Side-chain choices in a minibinder against a zinicin-like metallopeptidase

A binder for this site on a zinicin-like metallopeptidase from Peptoniphilaceae had to cover leucines and tyrosines while accommodating the acidic side chains scattered among them. The starting design, an 88-residue minibinder, laid its long first helix across the target's helices and a short strand beside a target strand. All structures and binding effects were computed estimates, untested by experiment.

Target sequence: MKVQEAVMDDRFDEMAEILDDAVDALPQEYLNGLNGGVLFSRKAIHDEEFNELYILGHYRVMGTVRAIELYYGSFMALFGHLPHEDLAYQLKETLYHELTHHLETLAGENDLELDDLAFMERYRRENE

Starting binder: RDLSGLEPGEMTAEQAELLARRFREEIEEPFLEEMDRYAATSPNGEELLEVREYAEAINAIYGSSWFRLDAPDSASPELAELLRRALQ

Co-folded model of the target and the binder:
Amino acid sequence: MKVQEAVMDDRFDEMAEILDDAVDALPQEYLNGLNGGVLFSRKAIHDEEFNELYILGHYRVMGTVRAIELYYGSFMALFGHLPHEDLAYQLKETLYHELTHHLETLAGENDLELDDLAFMERYRRENE
Amino acid sequence: RDLSGLEPGEMTAEQAELLARRFREEIEEPFLEEMDRYAATSPNGEELLEVREYAEAINAIYGSSWFRLDAPDSASPELAELLRRALQ
Repeated sequence: MKVQEAVMDDRFDEMAEILDDAVDALPQEYLNGLNGGVLFSRKAIHDEEFNELYILGHYRVMGTVRAIELYYGSFMALFGHLPHEDLAYQLKETLYHELTHHLETLAGENDLELDDLAFMERYRRENE
Repeated sequence: RDLSGLEPGEMTAEQAELLARRFREEIEEPFLEEMDRYAATSPNGEELLEVREYAEAINAIYGSSWFRLDAPDSASPELAELLRRALQ
């Protein structure tokens, strides 16, 4: 039965092409170590803590595999109304953000977690 | 063979940090500048930039990807306050 896939096909190939072109345009050195590749999932994902938030992508380390996964369903929920060029900017911004995570992780920098805690403490103090 | 680039286990921390900095300077930052210029003349430009600032604030806190609320007034009190402060 193909009914569900037909409903989901209207912009998936459009976005996948944007993503493939963006990845192909990058100097290969920036993809070093990304042996799981860049995956484009049909899912829409919500944050576990704040269900009202959509997640656009993840950088994942699973044993020896490192991958970026982007979520088509989340993009459509947030940006499905945008024309091609606007959608391409959103997709590429997300991709580059996750690539920065990948490269910083290779460098051994996990300061984002420490910065998050410090940011929250400073934020609470300064805004009381 | 063509995959002669460094593998994660073959790259020093200094090499990885240089690569991350180069990516930010040569790819990400120029892209964001281009996006800013595009947004300045786009009918949806305010949305493009607003979503980025919002997502950057949330991703700095959670270390994950871009987020958006379904509606401004549907956020939990904790999230609404966090976002309000982050967007000032």

Each variant carried mutations in the binder and was compared with the parent sequence, the best design up to that point.

Variant 1. S65A changed a loop serine that lay against target L56 and G57 and hydrogen-bonded to E98, while L79K changed a third-helix leucine touching target F50, E52 and L53. Predicted affinity was about the same, and neither mutation was kept. Neither new residue held a steady contact, suggesting that the old interactions contributed little in this design.

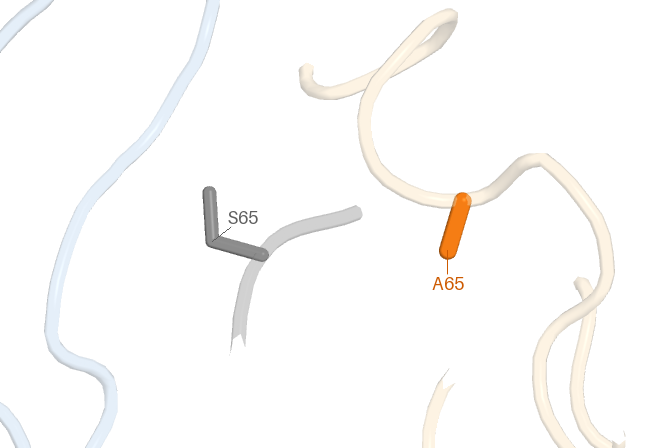
S65A, with the old binder overlaid on the new pose, the old side chain gray and the new orange; target residues, blue in other close-ups, were too distant to draw. These views use one predicted model apiece and draw its polar contacts as dashes; the discussion ignores those that don't recur across predictions.

Variant 2. L3M altered a loop residue that grazed target Q28, and R22Q removed a first-helix arginine that formed a salt bridge with target E29 and leaned on Y30. The pair was predicted to bind about as well, so the parent sequence stayed. Binder M3 found no stable partner, but Q22 still met target Y30. The salt bridge appeared dispensable.

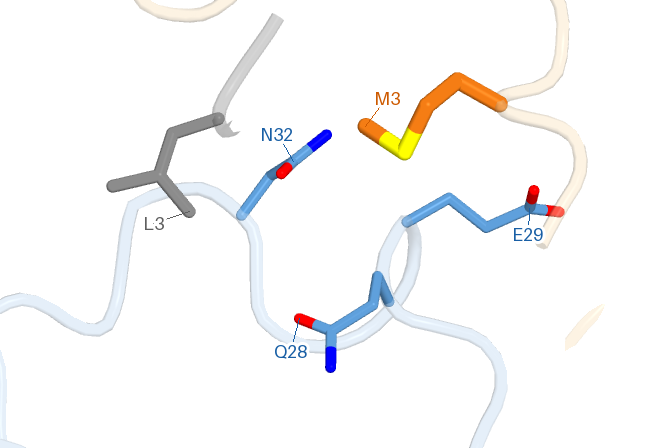
L3M near target Q28, E29 and N32, with the old binder overlaid on the new pose.

Variant 3. R22T replaced the same arginine, alongside L6N in a loop that brushed target N32 and G33. Expected binding hardly changed, and both were set aside. Binder N6 made no lasting contact, whereas T22 hydrogen-bonded to target Y30. A small polar group could apparently stand in for the charge.

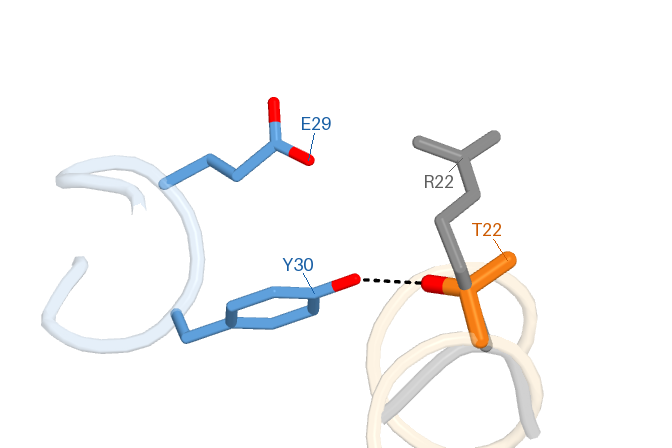
R22T beside target E29 and Y30.

Variant 4. S64H enlarged a loop residue in slight contact with target H58 and E98, and R84F replaced a third-helix arginine with no regular partner. Predicted affinity stayed level, leaving the parent sequence in place. Neither ring settled against the target, which probably explained why the added bulk brought nothing.

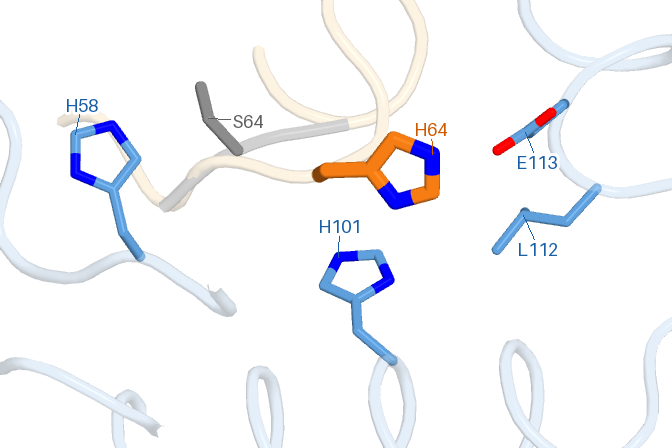
S64H with target H58, H101, L112 and E113.

Variant 5. L69A shortened a strand leucine that rested on target L53. The variant was expected to be a comparable binder and was not retained. The pose shifted, bringing binder A69 against target R60 and drawing binder L79 away from target F50 and E52. The new arrangement may have offset the lost contacts.

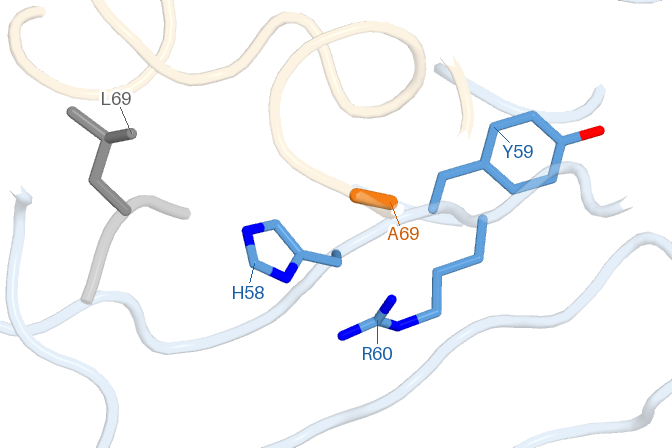
L69A near target H58, Y59 and R60, with the old binder overlaid on the new pose.

Variant 6. A16R lengthened a first-helix residue touching target L106 and A107, while D70V replaced a loop aspartate that skimmed target E52 and Y54. This variant was predicted to bind more tightly and became the parent sequence. Binder R16 preserved the packing and added a hydrogen bond to the backbone of target L106. Binder V70 nestled against target E52 and Y54, pairing its backbone with that of E52. Adding a positive charge and removing a negative one plausibly suited the acidic surface, but the gain could not be assigned to either mutation alone.

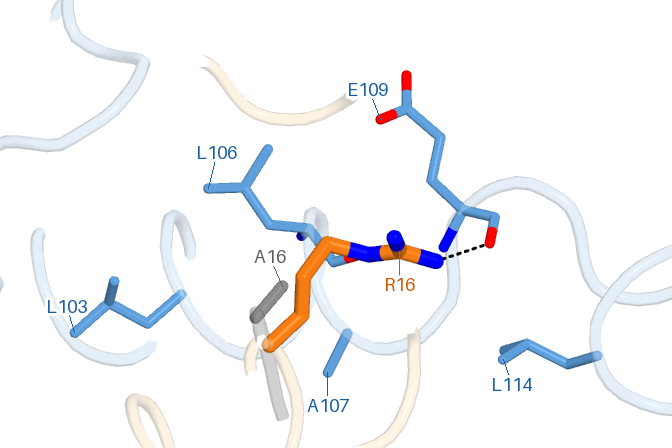
A16R among target L103, L106, A107, E109 and L114.

Variant 7. I27V trimmed a first-helix side chain seated against target L26, Y30 and Y96. Predicted affinity was essentially unchanged, and isoleucine stayed. Valine reached the same partners, so this hydrophobic patch seemed to tolerate a slightly smaller branched residue.

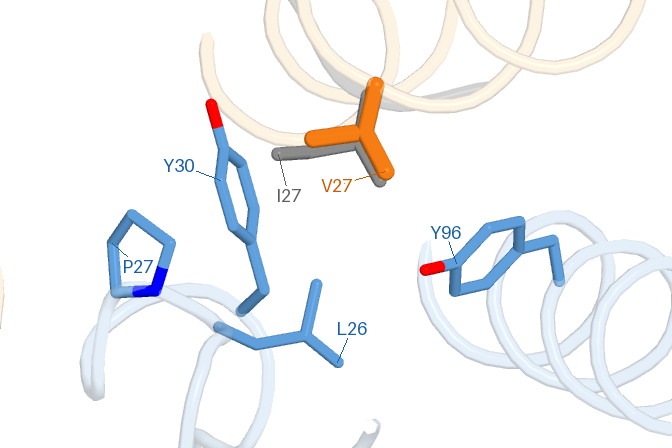
I27V against target L26, P27, Y30 and Y96.

Variant 8. S64D placed an acid at a loop position where serine now touched target H101. Predicted affinity was higher, and the mutation joined A16R and D70V in the parent sequence. Binder D64 hydrogen-bonded through its backbone to target H101, and neighboring binder S65 gained a backbone hydrogen bond with target Y59. Because these bonds used the main chain, aspartate may have favored a useful loop shape that serine, and the histidine tried earlier, did not.

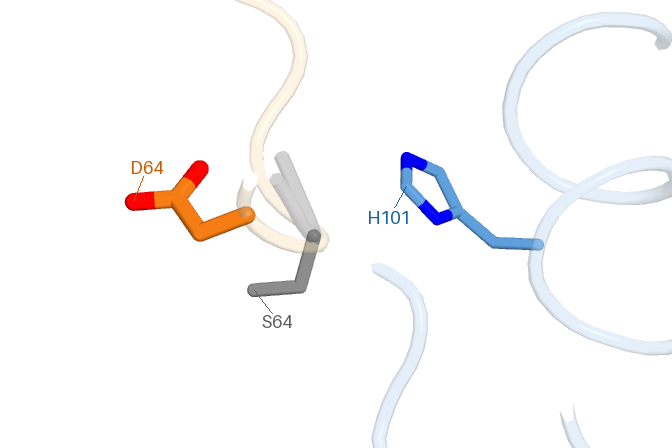
S64D beside target H101.

Variant 9. E28L exchanged a first-helix glutamate, hydrogen-bonded to target T100, for a nonpolar residue. The design was predicted to bind neither better nor worse and was passed over. Leucine made only glancing contact with target Y96 and T100. The lost bond was perhaps worth little, as often happens when water competes for the same groups.

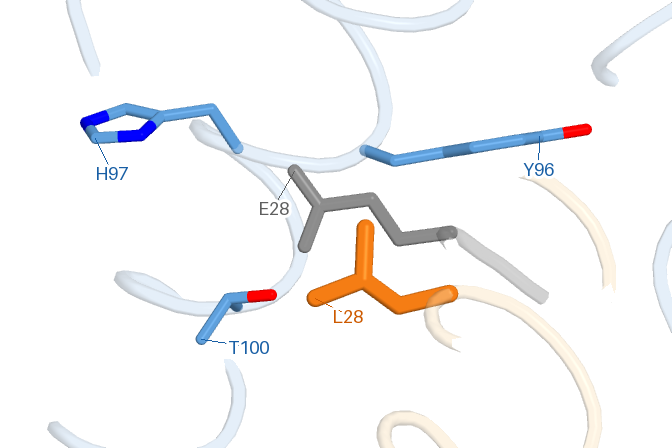
E28L near target Y96, H97 and T100.

Variant 10. R22I replaced the first-helix arginine that paired with target E29 and rested on Y30. Predicted affinity was far lower, and the mutation was rejected. No reliable pose emerged, so new contacts could not be assessed. Glutamine and threonine had been tolerated in earlier double mutants, although both lack the charge and threonine branches like isoleucine. Loss of polarity was therefore the more plausible cause.

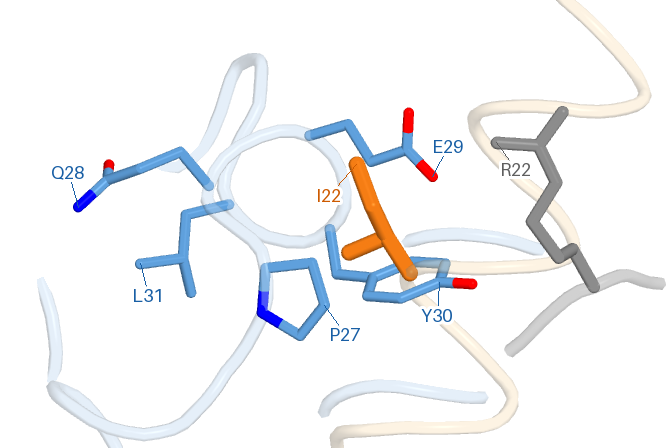
R22I overlaid on the earlier design's pose, near target P27, Q28, E29, Y30 and L31.

Variant 11. R68E and L69K changed adjacent residues in the strand, which by now sat differently than at the start. Binder R68 formed a salt bridge with target D47 and touched I55, while binder L69 paired with the backbone of target Y54 and contacted L56, L78 and F79. The variant was expected to be a weaker binder and was dropped. In a shifted pose, binder K69 lay against target V61, which binder E68 scarcely reached. Charge reversal near an acid, a lysine on a hydrophobic patch, or both could have displaced the strand.

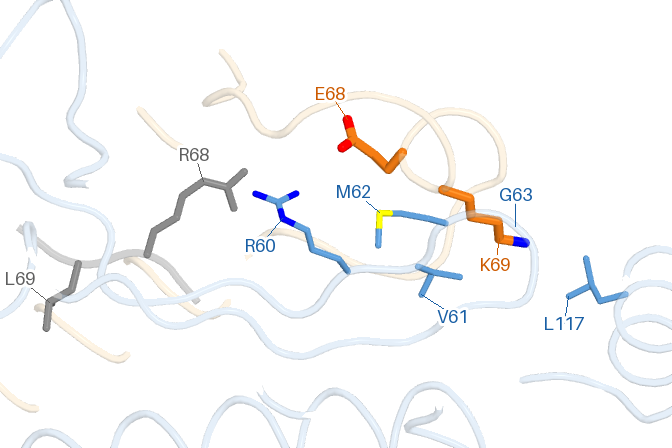
R68E and L69K near target R60, V61, M62, G63 and L117, with the old binder overlaid on the new pose.

Variant 12. R1H altered the terminal residue, which lightly touched target E29, and E34I replaced a first-helix glutamate that lay against target Y89 and hydrogen-bonded to it. The pair was predicted to bind much more weakly and was discarded. Binder H1 remained peripheral, while I34 lost the hydrogen bond and most of the contact with target Y89. That loss offered a likely explanation, although neither mutation was tested alone.

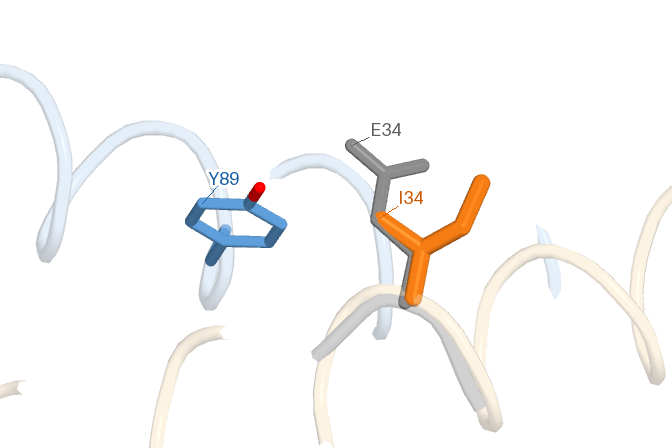
E34I beside target Y89.

Variant 13. R16H replaced an arginine that now contacted target L106, A107 and L114, hydrogen-bonded to the backbones of L106 and E109, and formed a salt bridge with D111. Modeled affinity remained similar, and arginine was kept. Histidine touched target L106, A107 and N110 without those polar bonds, suggesting that they were not essential.

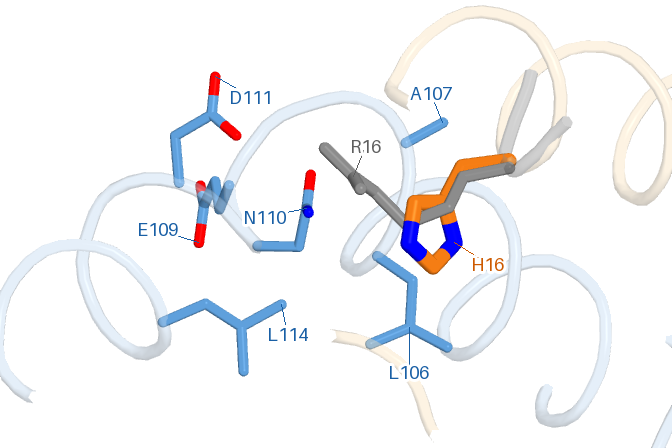
R16H among target L106, A107, E109, N110, D111 and L114.

Variant 14. G9L added a bulky side chain to a loop position that only just reached target L114. The variant was predicted to bind far worse and was not carried forward. Its placement on the target was too uncertain for contacts to explain the result. Glycine may have allowed a backbone turn or close approach unavailable to leucine.

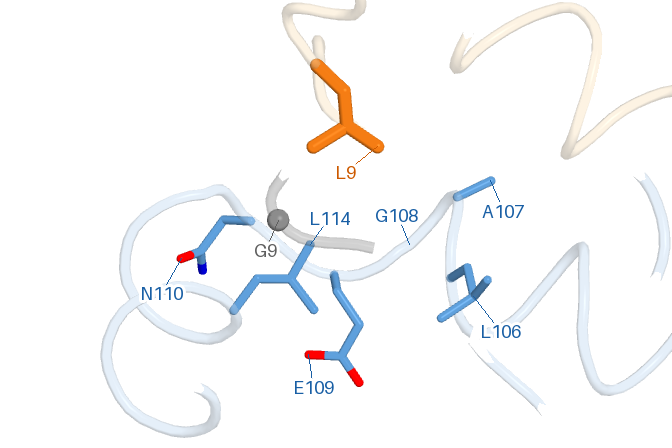
G9L overlaid on the earlier design's pose, near target L106 through N110 and L114.

Variant 15. A71M extended a loop alanine at the edge of target L78. With little difference in predicted affinity, the parent sequence stood. Methionine made fuller contact with that leucine, but binder L48 lost its packing against target D86 and Q90, possibly canceling the benefit.

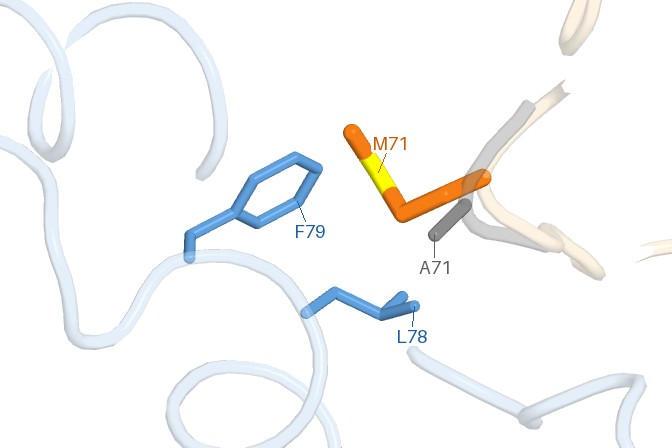
A71M beside target L78 and F79.

Variant 16. S4A removed the hydroxyl from a loop serine that touched target Q28 and hydrogen-bonded to the backbone of E29. The variant was expected to bind about equally well, and serine remained. Alanine sat against both target residues, so the hydrogen bond seemed optional.

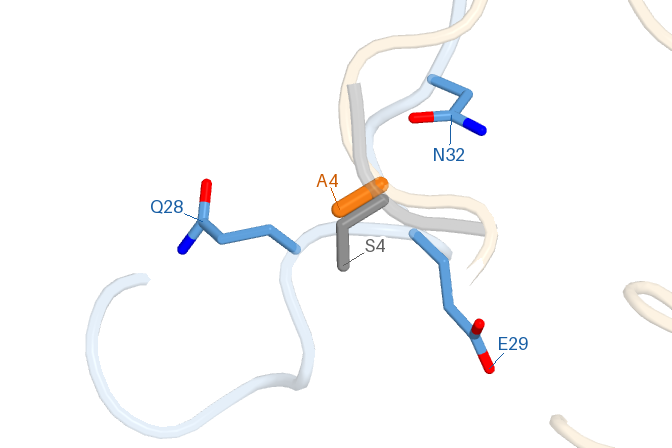
S4A near target Q28, E29 and N32.

The best design overall was variant 8, carrying A16R, S64D and D70V. Its predicted affinity was far higher than that of the starting binder, and its interface was modeled with confidence.

Final binder: RDLSGLEPGEMTAEQRELLARRFREEIEEPFLEEMDRYAATSPNGEELLEVREYAEAINAIYGDSWFRLVAPDSASPELAELLRRALQ

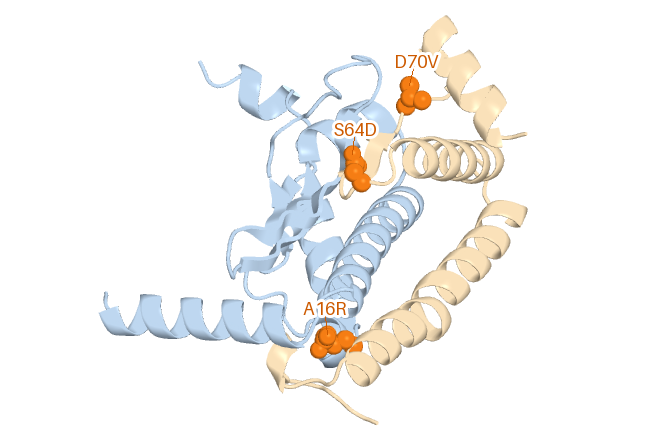
The final complex, with the target pale blue, the binder pale orange and the side chains changed by A16R, S64D and D70V as orange spheres.

The predictions favored a binder that combined helical packing with backbone pairing. Binder F23, I27, F31 and Y38 supplied aromatic and branched side chains to a surface including target Y30, Y89 and Y96, although only position 27 among them was varied. Binder F67 and L69 paired with the target's strand and covered nearby side chains, with R68 facing target D47. Predicted affinity rose with aspartate at binder position 64, and with arginine at 16 and valine at 70 together; histidine served about as well at 16.

The models also favored keeping glycine at binder position 9 and a polar residue at 22, and probably a hydrogen-bonding partner for target Y89 at 34. The changes to avoid were bulky nonpolar residues at those positions, and an acid at 68 combined with lysine at 69.